Interviewer: We start from a 66-residue minibinder against an RsmD-family RNA methyltransferase from Marinitoga.

Target: MLSIESGSLRGKKVMTVNDKRTRYTPANVRRAIFNFVDVEDMKSLEIFGGSGIVTFEFLSSGATDATIIEASKKACSTILKNARNLGVKDKINLICSDFRNAIAKLTEKYDIIFMDPPFQMGLADEAMKKISENSNIYDEDTLIIVEHSKREEISEKYGELAVYKVYNYGDIKLTLFTMGGK

Starting design: KKPDIPVPLEVDPDSSVEAEREYLNYLKERYERYKADGSLTPEELEEMREAIEKFERDIEEFERRQ

In silico complex, binder last:
Amino acid sequence: MLSIESGSLRGKKVMTVNDKRTRYTPANVRRAIFNFVDVEDMKSLEIFGGSGIVTFEFLSSGATDATIIEASKKACSTILKNARNLGVKDKINLICSDFRNAIAKLTEKYDIIFMDPPFQMGLADEAMKKISENSNIYDEDTLIIVEHSKREEISEKYGELAVYKVYNYGDIKLTLFTMGGK
Amino acid sequence: KKPDIPVPLEVDPDSSVEAEREYLNYLKERYERYKADGSLTPEELEEMREAIEKFERDIEEFERRQ
């Protein structure tokens, strides 16, 4: 069980996927996101959704709606149960599909894009490539947040998207991308 | 704005029938909402309906193989 840290859903519980290899975004990392972005009235995209905790934090803090991409039907079932229990099922668009296919077909622009892929499998790099190839989903106001291991290699630039800032939390980095690195 | 639904829909051989049916039911609920609020054209609604029906048949086949 994870707990929502702030906002209208603060203290409500989020079920985790029962998979011993699944890692969840630490609470301090989740809190840190709100130090550099105000999500009120924003539309979010989460890639590698897991339990949905980061999306639920965004909705709790005033995001209008969200898309979640998650390939595991087991994880998708958990996301749906959590969304129902939190009363936000109508605010999510769950795409239960492989991220490579799902990203390519997205047509809506997102204000914030978050990803927390399994570490050291090259998936962050591959997802960033896919995002950069679909200019429908970002613009000059979009912030992309990549949670990754400090030992994992990702590029400083993907097409028009470039590193804006990097934050370190022990063995975890948050690398932020914007158009033009601004 | 058009909803972002993956097509074609596929059964995950590593999942359970319960998880597949739960996602199917979620998609059926979204279909009814889009139909009611006009988010999709009639052609897009028909495409989505056909994809959902195929996915349901694939789940039934998956269940028989269990």

How does it sit?

Designer: Its first helix lies against a target helix and strand. The binder's Tyr23, Tyr26 and Arg30 hydrogen-bond to the strand's backbone, while Glu20, Glu22, Glu29 and Arg33 form salt bridges with the target's Lys73, Arg84, Lys89 and Asp90, respectively. An N-terminal loop adds contacts through Asp4 and Pro6. Throughout, residues numbered above 66 are the target's.

All structures and binding outcomes here are predicted, not measured. Each variant is compared with the template, the best design so far.

Interviewer: A19D: keep or toss, binding-wise?

Designer: Keep; predicted binding improves. Ala19, on the helix, only packs against Lys73. Aspartate retains that contact and hydrogen-bonds to Ser77, and its negative charge probably suits the neighbouring lysine. This becomes the template.

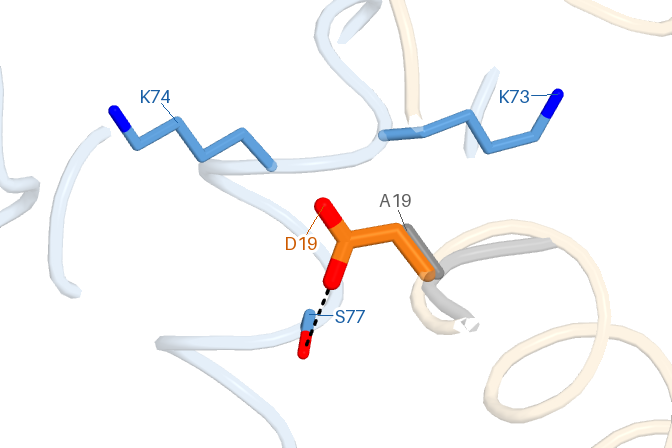
A19D near Lys73, Lys74 and Ser77, with the old side chain gray, the new one orange and target residues blue. Throughout, dashed lines are the polar contacts of just the one model drawn; a bond that most other predictions lack is treated as absent in the text.

Interviewer: Is D19I+E22W favourable or unfavourable for binding?

Designer: Strongly unfavourable, as modelled. No reliable pose emerges. Both helix positions hydrogen-bond to Ser77 in the template, and Glu22 pairs with Arg84. Hydrophobic replacements plausibly suit this polar patch poorly.

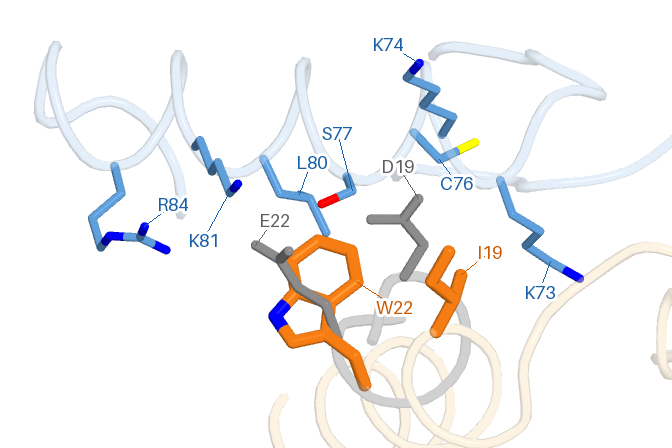
D19I+E22W near Lys73, Ser77 and Arg84.

Interviewer: Is binding worse or better with E10Q+E22Y?

Designer: Much worse, by prediction. In the loop, Gln10 keeps the backbone hydrogen bond to Lys73. Tyr22 rests against Ser77, Leu80 and Lys81 but gives up the Ser77 hydrogen bond and Arg84 salt bridge. Both substitutions remove negative charge near basic residues, so either could contribute.

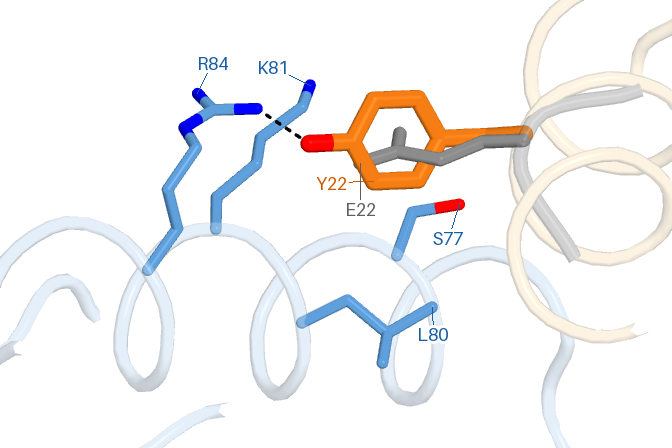
E22Y near Ser77, Leu80, Lys81 and Arg84.

Interviewer: Hypothetically, would E22P+R30Y make it a worse or better binder?

Designer: Far worse, with no convincing predicted pose. Proline removes Glu22's charge and tends to disrupt helices, while tyrosine may not reproduce Arg30's hydrogen bonds to Asn93 and the Ile92 backbone.

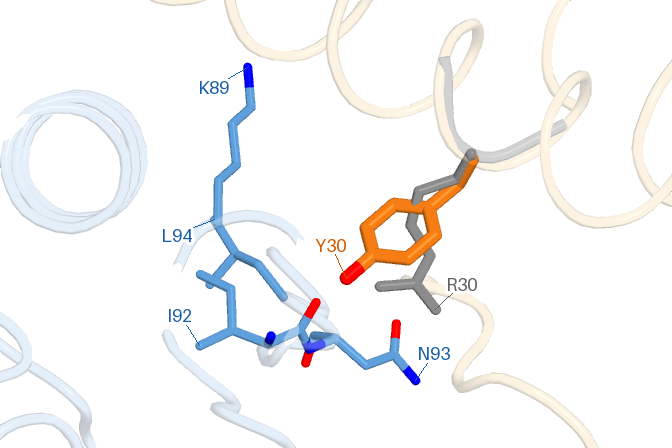
R30Y overlaid on the template's pose, near Ile92 and Asn93.

Interviewer: Keep or toss Y23F+Y34F?

Designer: Toss; computed binding drops sharply. Phe23 still packs against the target but lacks the hydroxyl that bonds to the backbone of Leu94 and Cys96. Tyr34 only grazes Asn93, and Phe34 finds no steady contact. Losing Tyr23's hydroxyl is the likelier cause, though it isn't isolated.

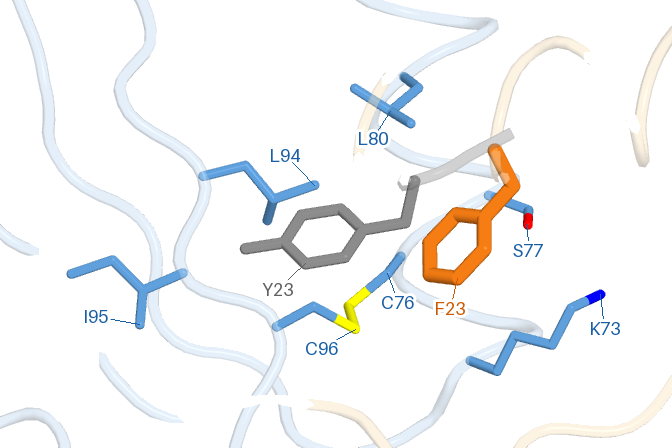
Y23F near Lys73, Leu94 and Cys96.

Interviewer: Favourable or unfavourable: D19E+R33N?

Designer: Neither; the prediction looks about neutral, so the template stays. Glu19 shifts to Lys74, and Asn33, further along the helix, loses Arg33's salt bridge to Asp90. The Glu22–Arg84 bridge also goes, but the binder's Asp12 gains contact with Lys73, perhaps compensating.

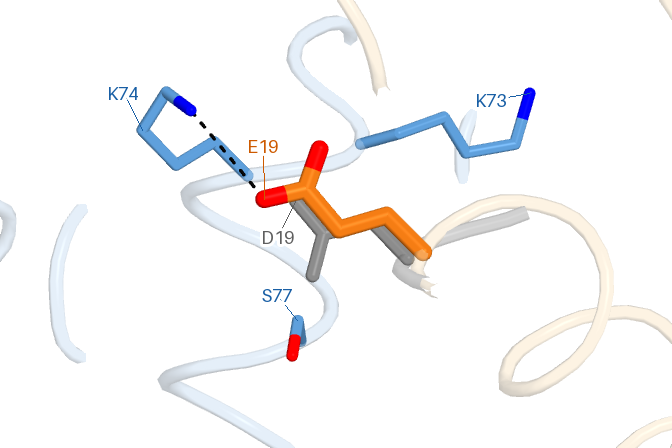
D19E near Lys73, Lys74 and Ser77.

Interviewer: Does K2R+Y34W leave binding worse or better?

Designer: Better, as predicted, and both substitutions join the template. Trp34's larger ring packs against Asn93, which tyrosine hardly reaches. Arg2, like the lysine, only brushes Thr107 and Glu108. Asp4 and Arg30 also gain hydrogen bonds to target backbone, while shedding other contacts. Tryptophan is the more visible explanation, but the pair shares the credit.

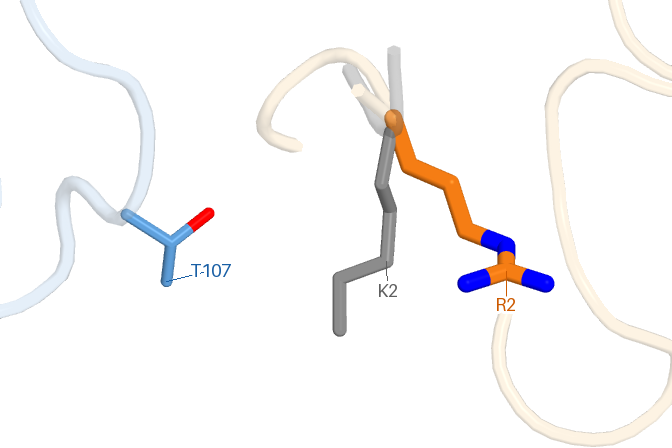
K2R near Thr107.

Interviewer: Would D19F+E22S make it worse or better?

Designer: Much worse; the model cannot place the binder with confidence. Phenylalanine cannot make Asp19's hydrogen bond to Ser77, and serine cannot form a salt bridge with Arg84. Again, acids leave a basic surface.

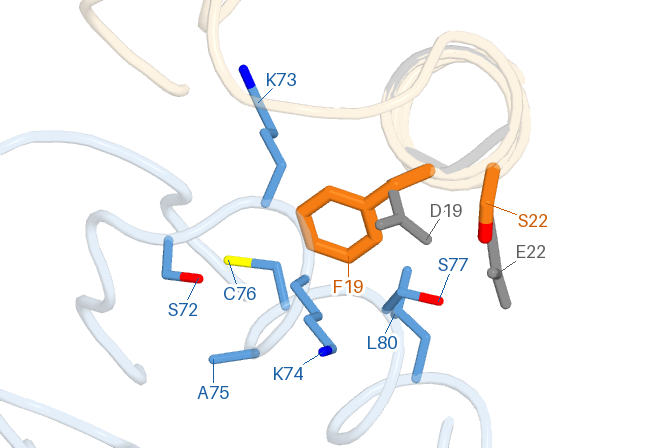
D19F+E22S overlaid on the template's pose, near Lys73 and Ser77.

Interviewer: E22N+Y26M: keep or toss?

Designer: Toss; predicted binding falls steeply, without a dependable pose. Asparagine is polar but lacks Glu22's charge. Methionine might cover Leu80 and Leu94 as Tyr26 does, but has no hydroxyl for the Leu94 backbone.

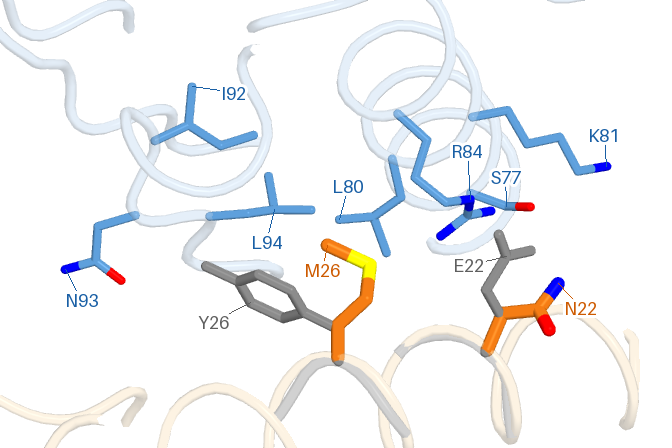
E22N+Y26M overlaid on the template's pose, near Leu80, Arg84 and Leu94.

Interviewer: Is D4E+E20M favourable or unfavourable?

Designer: Very unfavourable in the prediction. Glu4 keeps Asp4's hydrogen bonds to Asn93, Thr107 and Glu108 and adds one to Tyr110. Met20 still touches Lys73 from the helix, but the salt bridge is gone. That looks the more probable cost, though the two aren't separated.

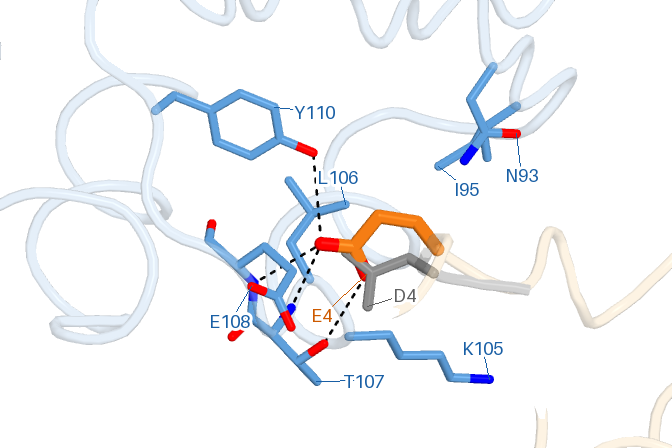
D4E near Asn93, Thr107, Glu108 and Tyr110.

Interviewer: Worse or better with R30K+R33Q?

Designer: Better, by computation, and the template takes both. Lys30 keeps arginine's hydrogen bonds to the backbone of Lys89 and Ile92. Gln33 keeps the packing and backbone hydrogen bond at Asp90, without the salt bridge. The contacts don't explain the gain.

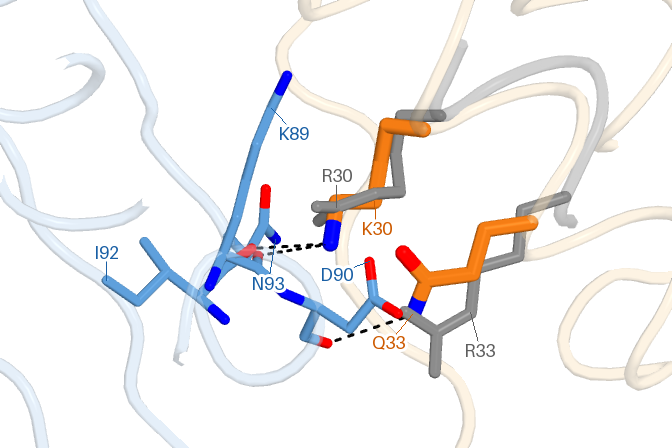
R30K+R33Q near Lys89, Asp90 and Ile92.

Interviewer: Hypothetically, does K1Y+P6H hurt or help?

Designer: It hurts badly in the model, and the pose changes. Lys1 barely meets Glu108, whereas Tyr1 packs against Ile95, Ala102 and Lys105. His6 loses proline's hold on Ile95, so the new terminal contacts may come at the expense of the original loop arrangement.

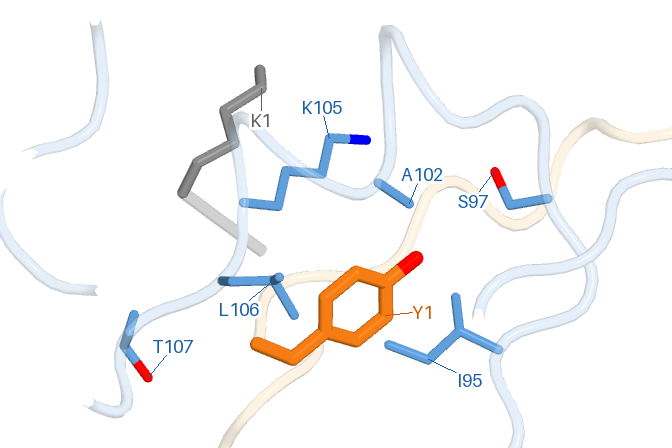
K1Y near Ile95, Ala102 and Lys105, with the old binder overlaid on the new pose.

Interviewer: Keep or toss E20K+E22Y?

Designer: Toss; expected binding is far weaker, with no trustworthy pose. Neither replacement can keep its salt bridge, to Lys73 or Arg84, and Lys20 probably repels its former partner.

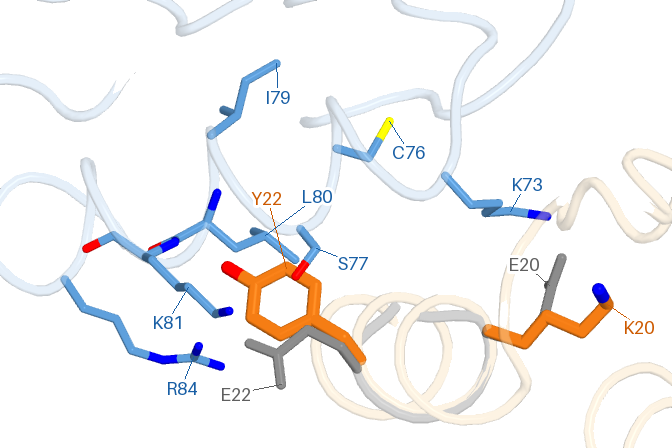
E20K+E22Y overlaid on the template's pose, near Lys73 and Arg84.

Interviewer: Favourable or unfavourable: Y23I+W34N?

Designer: Strongly unfavourable, as computed. Ile23 touches Lys73 and Cys76 but loses tyrosine's packing and hydrogen bonds at Leu94 and Cys96. Asn34 lets go of Asn93, and Pro6 leaves Ile95. New helix contacts with Leu80 and Lys81 apparently cannot replace that grip on the strand.

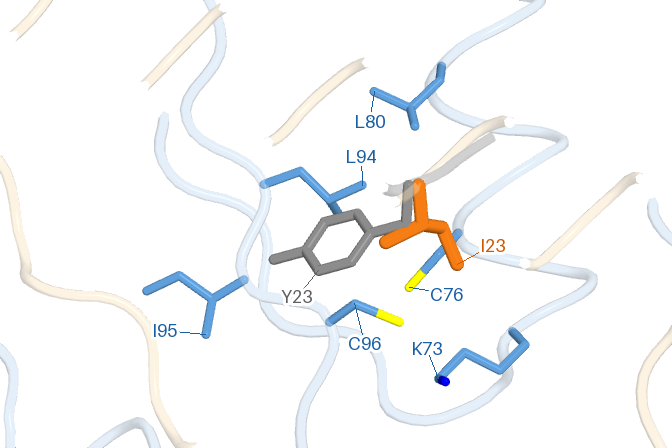
Y23I near Lys73, Cys76, Leu94 and Cys96.

Interviewer: Is binding worse or better with R2K+P6V?

Designer: Predicted to be much worse. Lys2 gains a backbone hydrogen bond to Glu108, but Val6 fails to stay on Ile95, and Asp4 stops packing against Thr107. Valine is hydrophobic too, so proline's ring may matter for shaping the loop.

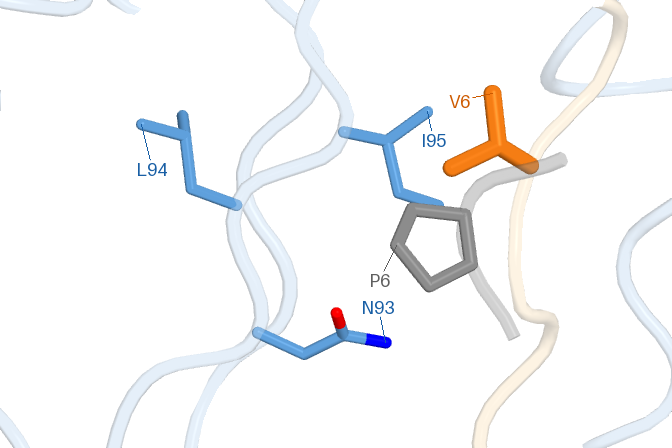
P6V near Asn93, Leu94 and Ile95.

Interviewer: Would K1L+W34F make it worse or better?

Designer: Far worse in the prediction, with a different pose. Leu1 makes no steady contact, though Lys1 has little to lose. Phe34 drops tryptophan's packing on Asn93, suggesting that a smaller ring doesn't substitute for it.

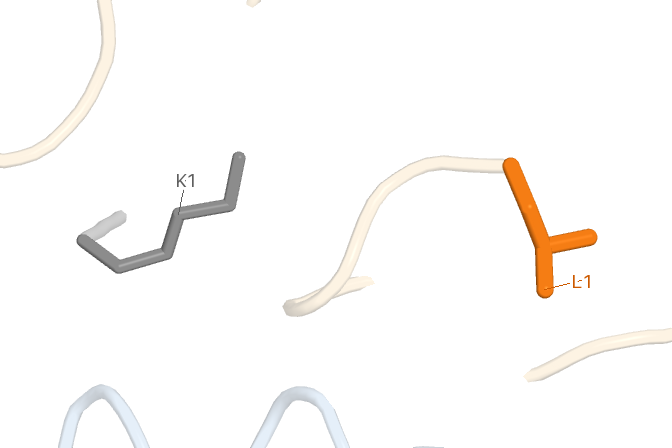
K1L, with the old binder overlaid on the new pose and no target residue near enough to draw.

Interviewer: D4E+P6G: keep or toss?

Designer: Toss; modelled binding worsens, though less drastically. Glu4 abandons Asp4's hydrogen bonds and packs against Ile95, as does the binder's Val7, while Gly6 only skims Lys105. Flexible glycine may let the loop slip. Tyr26, Lys30 and Gln33 also lose hydrogen bonds to target backbone.

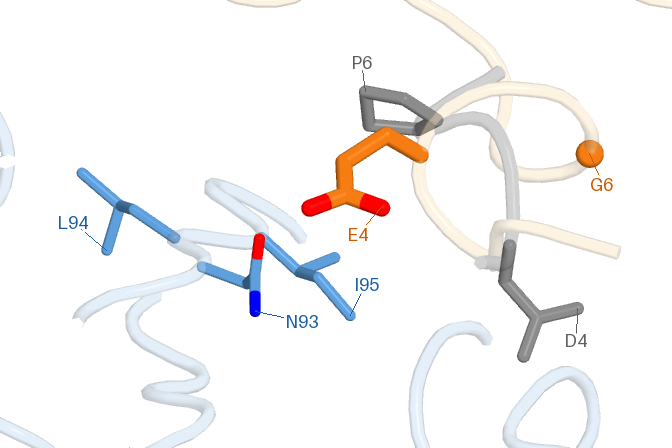
D4E+P6G near Asn93, Leu94 and Ile95, with the old binder overlaid on the new pose.

Interviewer: Is D19S+K30Q favourable or unfavourable?

Designer: Very unfavourable, by prediction. Ser19 touches Lys73 just as Asp19 does in this template, but without the charge. Gln30 bonds to the Ile92 backbone but loses Lys89, and Gln33 loses its hydrogen bond to Asp90. Either missing charge could matter.

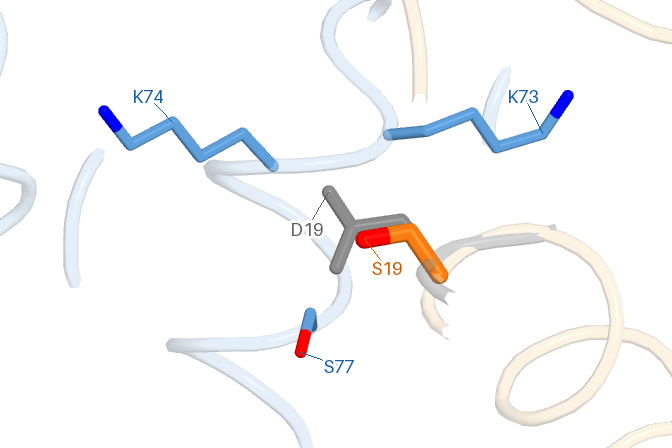
D19S near Lys73, Lys74 and Ser77.

Interviewer: Which design comes out best overall?

Designer: The one carrying K2R+A19D+R30K+R33Q+Y34W. Its predicted binding is far better than the starting design's, and its modelled interface is confident.

Final design: KRPDIPVPLEVDPDSSVEDEREYLNYLKEKYEQWKADGSLTPEELEEMREAIEKFERDIEEFERRQ

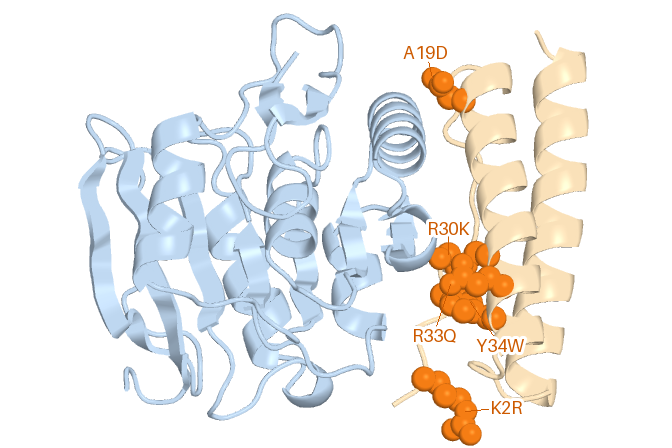
The final complex, target pale blue and binder pale orange, with side chains that differ from the start as orange spheres.

Interviewer: What does this target want from a binder?

Designer: The predictions favor acids facing its basic helix: Asp19 and Glu20 by Lys73, and Glu22 by Arg84. Along the strand, they favor Tyr23 and Tyr26, whose rings pack while their hydroxyls bond to target backbone. Further on, they favor Lys30 reaching the backbone of Lys89 and Ile92, and Trp34's large ring on Asn93. Position 33 needn't be charged, since glutamine serves at Asp90. In the loop, they favor Pro6 on Ile95 and Asp4 bonding around Thr107.

Most substitutions come in pairs, so individual roles remain inferences. Still, the predictions argue against neutralising or reversing the helix acids, removing the central tyrosine hydroxyls, shrinking Trp34 or replacing Pro6.